Side-chain changes in a minibinder against deazaflavin-dependent nitroreductase

The starting design is a helical minibinder of 71 residues that lays its second helix across the target, a bacterial deazaflavin-dependent nitroreductase.

Target sequence: MGDYNSRNIEEFRANRGKVAAFGEAPLLILHSVGAKSGQERLNPVAYLPVGDDWAIFASRAGTPRNPDWYYNLKAHPAAAIEIGTSDGVQTIAVTARELTGTERDDIWNRQKALAPGFADYEQQTQGRVIPVILLTRRS

Starting design: SRTLLEQLRETERDLAALAARIAELSGQVAADPGSEDLRRQLADTKEAFDQLAGAIDIMSVYNREKLKAEQ

In silico complex, binder last:
């Protein structure tokens, strides 16, 4: 059996970015470079559209630790995403930036309003502030 | 034809099992810090945990109405 992500990534690619188990969540596949290994890592992640950009949230099911992809993006901000469009799945080169201060809080509050379960996570993370990462298209 | 709630509960159980395995492997690495095999196993198990945690985020947070309907 492959990893848990492999089947969902296959479905995403075959189904214009939709995965049945994930319902109507706006999904992307994050391509990051392993912080230590240098190997490409692929992760399905829900996102919030921010203008022409994509915000992603290192919630890791509300646990006290950040997911590895957060550290990958900190070490290697040049990344890529796959997104679904009406024409199929497109791969887009992006630069990752961690949001801080009021910029972070504005986006985090928007996400909590749309997906209130993220407020529950905020109470569970035992002092970890869930990172918010903005992904911007690289020309 | 499993429901979304059943899939979520199974994934949550798998996540708990991975957490237990991570704790076990962490202890083994501490007792044998030179073992590359144990460190690789620990890293692989942490990656599986991250993958399941990501799936739980999406299934539980974005599908609240479907989950309510299944209860």
């Amino acid at each position: 059996m492959g990893d848990y992500n492999s089947r969902n990534i296959e479905e995403f690619r075959a189904n214009r970015g939709k995965v049945a188990a994930f319902g109507e969540a706006p999904l992307l596949i994050l391509h990051s470079v392993g912080a230590k290994s240098g190997q490409e890592r692929l992760n399905p992640v829900a996102y919030l559209p921010v203008g022409d950009d994509w915000a992603i949230f290192a919630s890791r099911a509300g646990t006290p630790r950040n997911p590895d992809w957060y550290y990958n993006l900190k070490a290697h901000p040049a990344a890529a995403i796959e997104i679904g469009t009406s024409d199929g799945v497109q791969t887009i080169a992006v630069t990752a930036r961690e949001l801080t201060g009021t910029e972070r809080d504005d986006i985090w509050n928007r996400q909590k309003a749309l997906a209130p379960g993220f407020a529950d996570y905020e109470q569970q993370t035992q002092g970890r502030v869930i990172p918010v990462i903005l992904l911007t298209r690289r020309s | 034809s499993r429901t979304l709630l059943e899939q979520l509960r199974e994934t949550e159980r798998d996540l708990a099992a991975l957490a237990a395995r991570i704790a076990e492997l962490s202890g083994q690495v501490a007792a044998d810090p030179g073992s590359e095999d144990l460190r690789r196993q620990l890293a692989d198990t942490k990656e599986a945990f991250d993958q399941l945690a990501g799936a739980i985020d999406i299934m539980s947070v974005y599908n609240r109405e479907k989950l309510k309907a299944e209860q």

One stretch of that helix sits between target Y4 and the target loop carrying R60. Farther along, it passes target F22 on one side and target F118 and Y121 on the other.

All structures and outcomes here are a model's predictions, plausible but not verified by experiment. Each round makes one mutation in the binder and compares the result with the reference, the best design so far.

1. What does A53→L do where a small alanine on the second helix rests against target R60? It is predicted to stabilize the complex greatly, and it enters the reference. Leucine keeps the R60 contact and also reaches target T63, probably filling space that a methyl group cannot. Nearby, binder F49 lets go of those same two residues, and binder E47 gains a salt bridge to target R41.

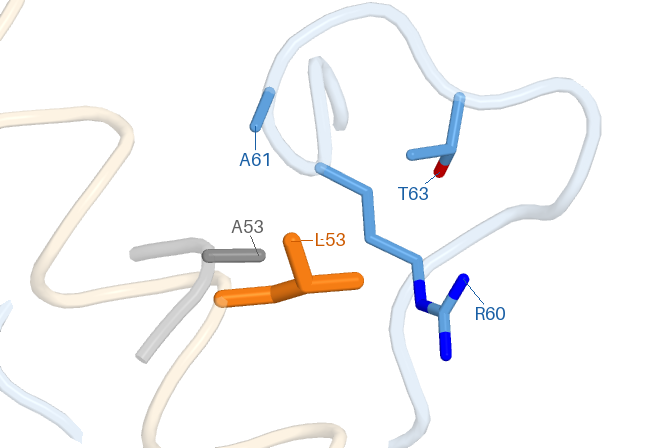
A53→L, with the old side chain in gray, the new one in orange, and target R60, A61 and T63 in blue. Dashes in these pictures mark polar contacts in a single prediction; the text goes by what most predictions agree on, which may be fewer bonds.

2. Does R21→V matter, given that this first-helix arginine touches target M1? The variant scores level with the reference, so arginine stays. Valine makes no lasting contact with the target, which suggests that touching the tip of the target chain is worth little.

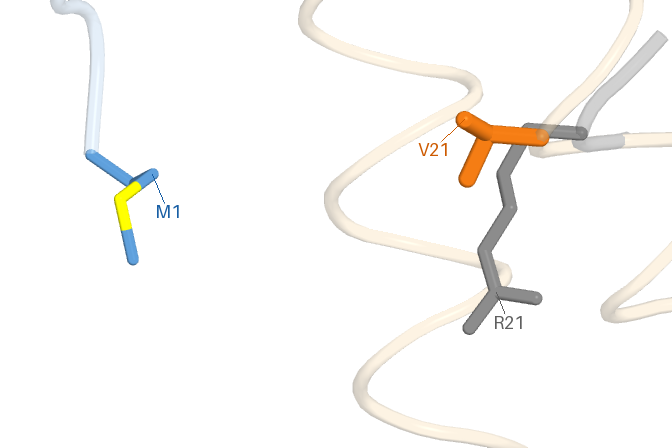
R21→V beside target M1.

3. How about E12→K, which reverses a charge on the first helix at a site with no regular target contact? The prediction is essentially unchanged, and the mutation is left behind. Lysine does not engage the target either, so its charge presumably has little to act on.

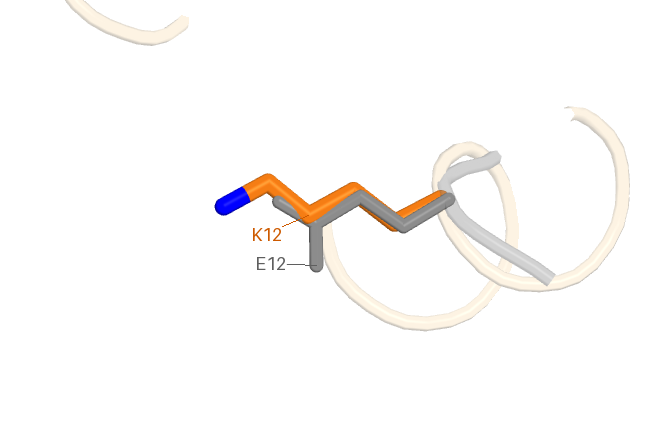
E12→K, with no target residue near enough to be drawn.

4. What follows from I58→E, at an isoleucine nestled against target F22, L27 and V45? This variant scores far below the reference and is dropped. Glutamate touches target F22 and A46 and hydrogen bonds to the A46 backbone. That bond probably cannot repay the cost of pulling a charged group out of water and into a greasy patch.

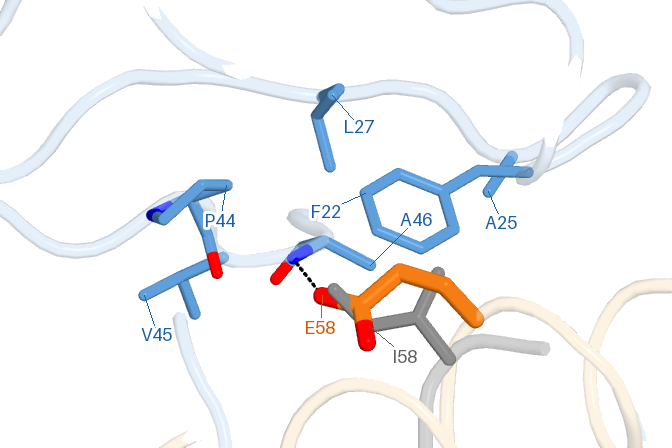
I58→E among target F22, L27, V45 and A46.

5. And how does I58→L fare against the same target trio of F22, L27 and V45? It scores about the same as the reference, which keeps isoleucine. Leucine retains target F22 and L27 while trading V45 for P44 and A46. The patch seems to care more about hydrophobic character than about where the side chain branches.

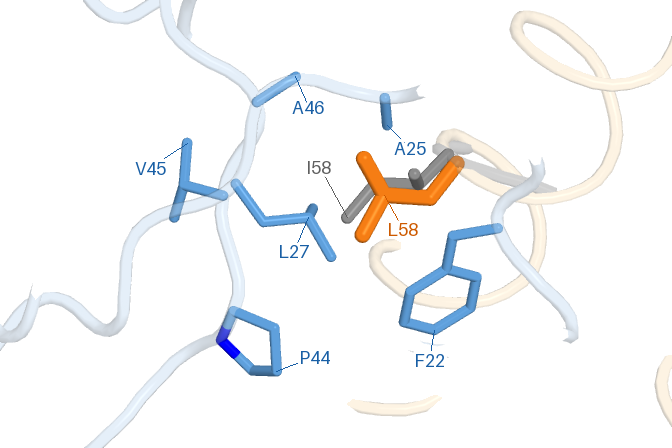
I58→L among target F22, L27, P44, V45 and A46.

6. What is the effect of Q51→E, which puts an acid in place of the amide lying against target N5? Predicted stability hardly moves, and glutamine remains. The similarly shaped glutamate still meets N5 and adds a hydrogen bond to the backbone of target G2. A bond so near the chain's end may be too loosely held to count for much.

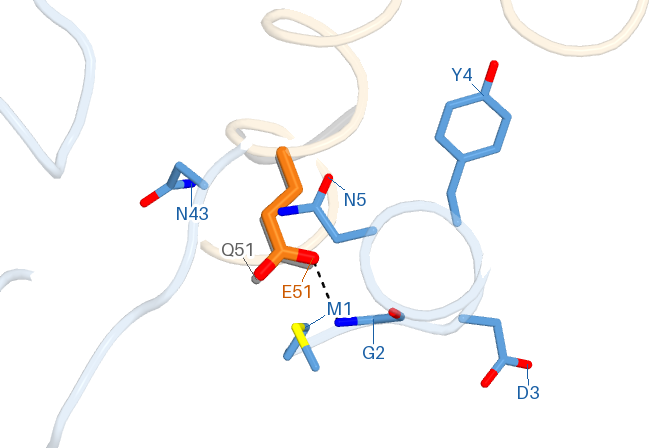
Q51→E near target G2, Y4 and N5.

7. What happens with Y62→S? In the reference, this tyrosine touches target A25, P26, A46, A115 and F118 and hydrogen bonds to target Q111. The mutation is predicted to destabilize the complex and is not kept. Serine replaces all of that with a hydrogen bond to the backbone of target F22, and it is likely too short to span the surfaces the ring connects.

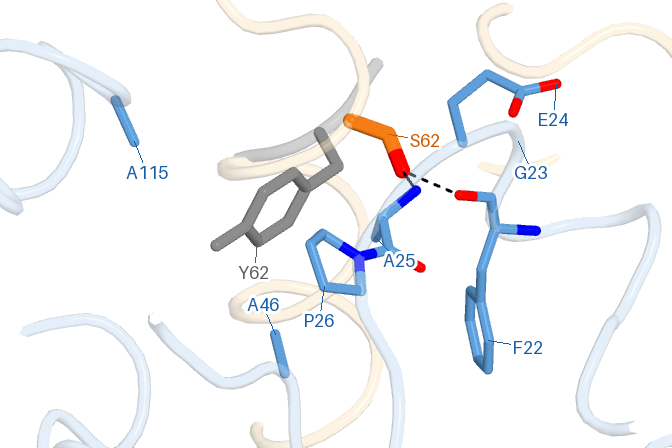
Y62→S with target F22, A25, P26, A46 and A115.

8. Where does M59→F lead, starting from a methionine that only grazes target A21 and F22? The variant scores above the reference and takes its place, with L53 carried along. Phenylalanine settles against both target residues, plausibly because a rigid, flat ring offers a steadier surface than a flexible chain. Binder I58 also picks up target P44.

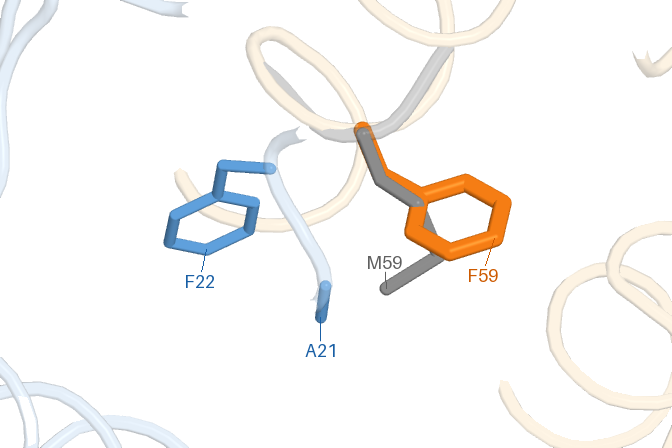
M59→F next to target A21 and F22.

9. How does the complex respond to E47→R, at a glutamate salt-bridged to target R41? There is no appreciable predicted change, and glutamate is retained. The new arginine still lies against R41, now with like charges close together. The salt bridge apparently contributes little, perhaps because water screens the charges here.

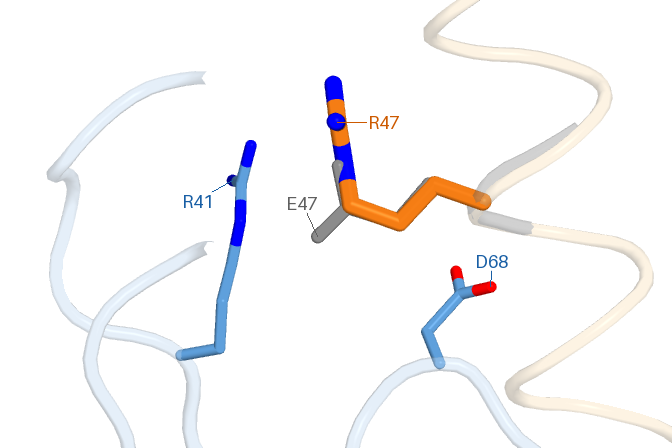
E47→R with target R41 and D68.

10. What comes of N63→L, where the asparagine hydrogen bonds to the backbone of target A21? A large destabilization is predicted, so the reference stands. Leucine's side chain cannot form that bond and finds no steady partner on the target. The amide may pin this end of the helix, since distant links vanish too, including the bond from binder D50 to the backbone of target D68.

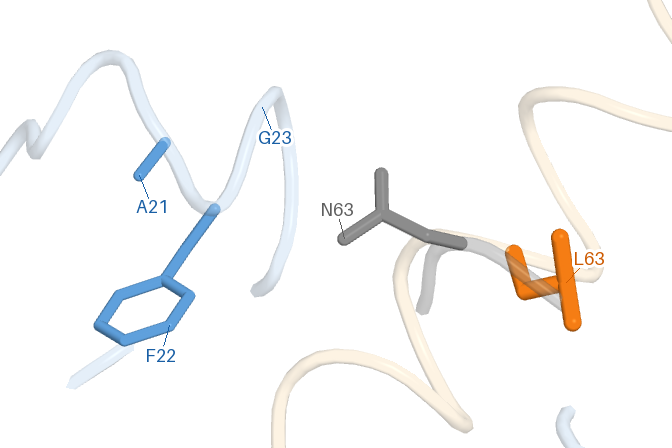
N63→L beside target A21, F22 and G23.

11. What does F59→Q do in place of the ring that covers target A21 and F22? The design falls far below the reference, and phenylalanine stays. Glutamine touches only F22, and although binder L4 and Q7 now reach target A21, they evidently do not compensate. A polar amide is probably a poor match for this nonpolar stretch of loop.

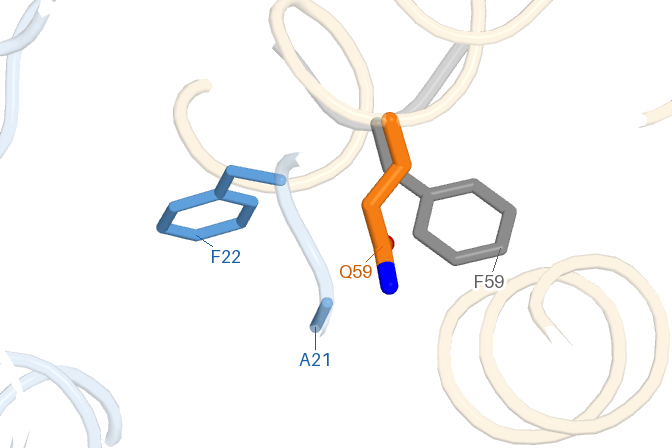
F59→Q alongside target A21 and F22.

12. How does L53→T compare, given that the leucine leans on target R60 and T63? It scores below the reference and is set aside. Threonine only brushes target R60 and A61. As with alanine in round 1, the likely shortfall is reach, since neither small residue extends to target T63.

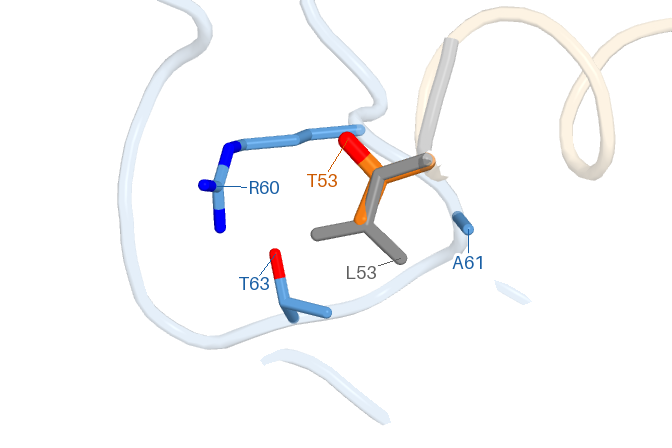
L53→T with target R60, A61 and T63.

13. What about D57→E? This aspartate hydrogen bonds to target S59 and the backbone of target R60 and A61, touches target A61 and Y121, and bonds to Y121 through its own backbone. The result is a near tie, leaving aspartate in place. Glutamate reproduces all these interactions, which suggests that the loop can hold a carboxylate on a side chain of either length.

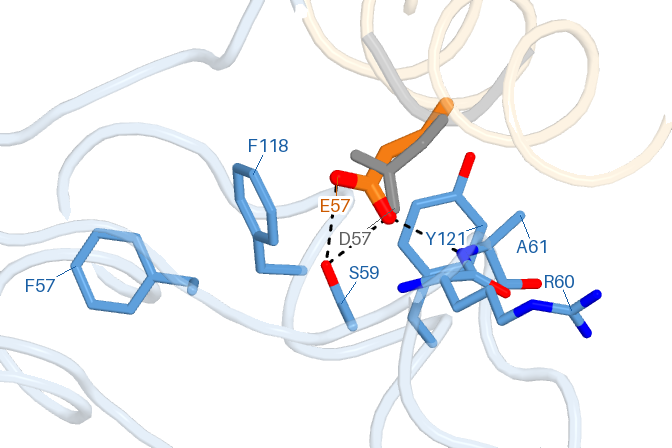
D57→E amid target S59, R60, A61 and Y121.

14. What does V61→Y bring to a spot where valine sits against target G117, F118 and Y121? It is predicted to destabilize the complex severely and is discarded. Tyrosine contacts target A25, P26 and A115 instead, all partners of binder Y62 in the reference. The ring is probably too large for valine's niche, and new contacts from binder L4 and Q7 hint that the whole binder shifts.

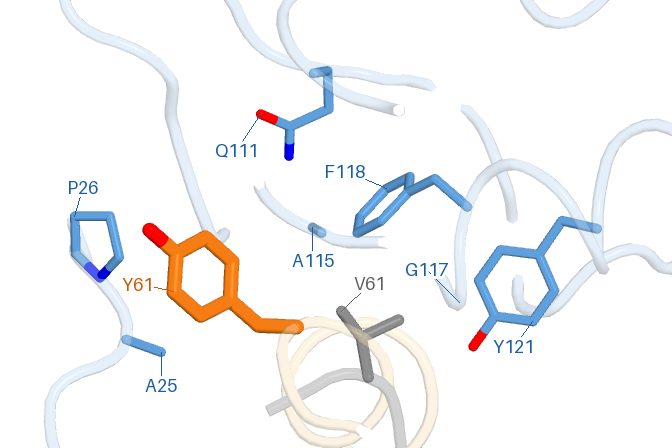
V61→Y with target A25, P26, A115, G117, F118 and Y121.

15. How does Y62→V play out, at the tyrosine that stretches from target A25 and P26 to Q111, A115 and F118? The variant scores below the reference, so tyrosine remains. Valine reaches only target F22. Taken with the serine result, this implies that a small residue, polar or greasy, cannot stand in for the long aromatic side chain.

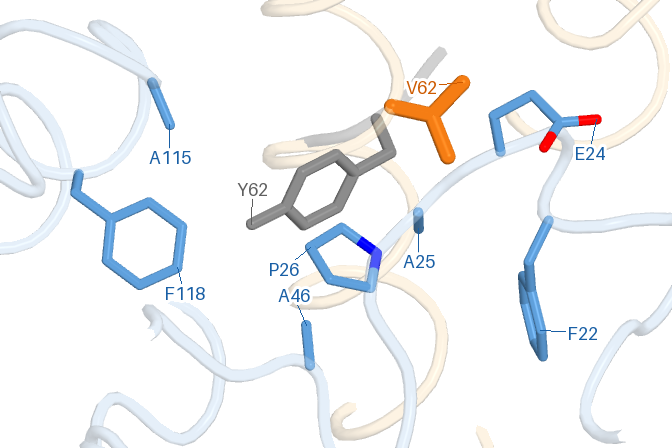
Y62→V with target F22, A25, P26, A115 and F118.

16. Does T11→M make a difference at a first-helix threonine that has no consistent contact with the target? It is predicted to stabilize the complex, and it joins L53 and F59 in the reference. Methionine reaches target Y4, and binder D14 gains a hydrogen bond to the same tyrosine. The longer side chain seems to bridge the gap between the first helix and the target.

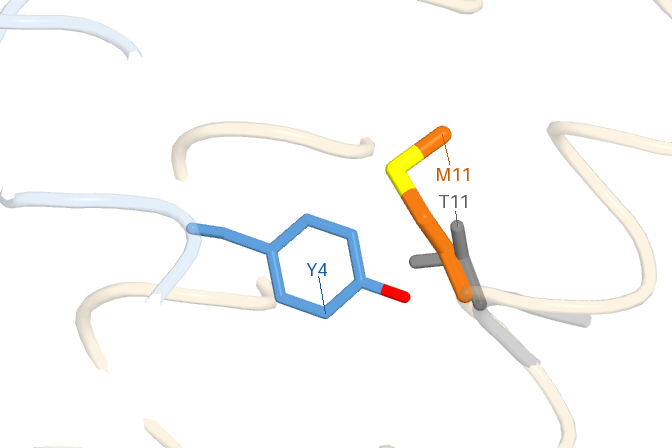
T11→M beside target Y4.

17. With M11 now in the binder, what does D57→E do at the aspartate held by target S59, R60, A61 and Y121? Once more it scores on a par with the reference, and aspartate is kept. Glutamate again makes the same contacts, supporting the idea that the shared acidic group matters more than chain length.

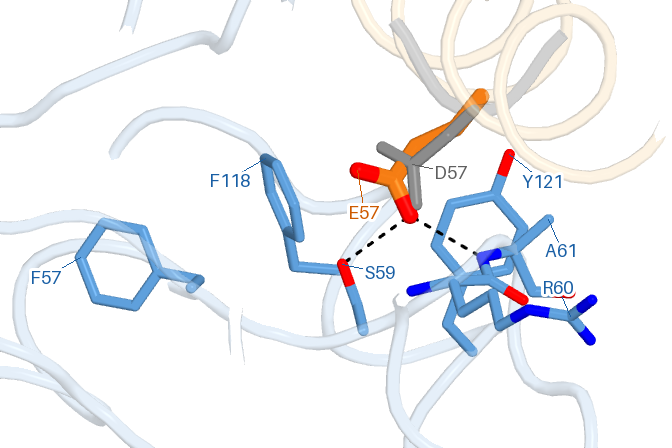
D57→E shown with target S59, R60, A61 and Y121.

The best design overall is the one from round 16, which carries T11→M + A53→L + M59→F. It scores far above the starting design, and its interface is modelled with confidence.

Final design: SRTLLEQLREMERDLAALAARIAELSGQVAADPGSEDLRRQLADTKEAFDQLLGAIDIFSVYNREKLKAEQ

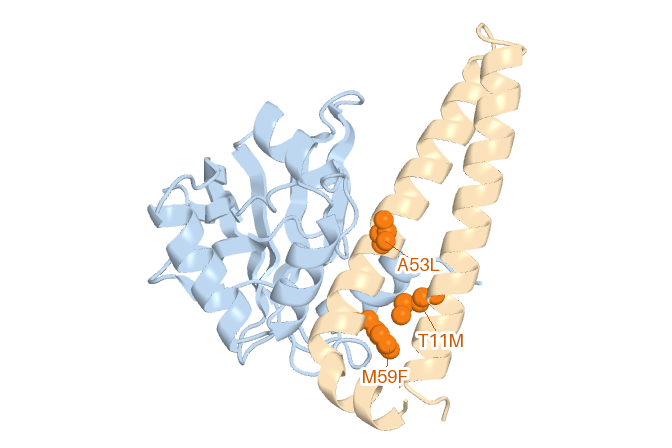
The whole final complex, with the target in pale blue, the binder in pale orange, and the side chains that differ from the start as orange spheres.

For this target, the predictions favor a second helix whose hydrophobic side chains are sized to their sites. Binder position 53 does best with leucine reaching target R60 and T63, and position 58 takes isoleucine or leucine against target F22 and L27. Position 59 prefers phenylalanine over target A21 and F22, position 61 a compact valine by target F118, and position 62 a tyrosine extending to target Q111. On the first helix, methionine at 11 widens the interface at target Y4.

The predictions also favor keeping binder N63 for its bond to the target backbone. Either acid at binder position 57 fits the target loop from S59 to A61, though nothing else is tried there, and the charge changes at binder positions 12, 21, 47 and 51 make little difference. The things to avoid in the binder are an acid at 58, a polar amide at 59, a bulky ring at 61, small residues at 53 or 62, and a side chain at 63 that cannot hydrogen bond.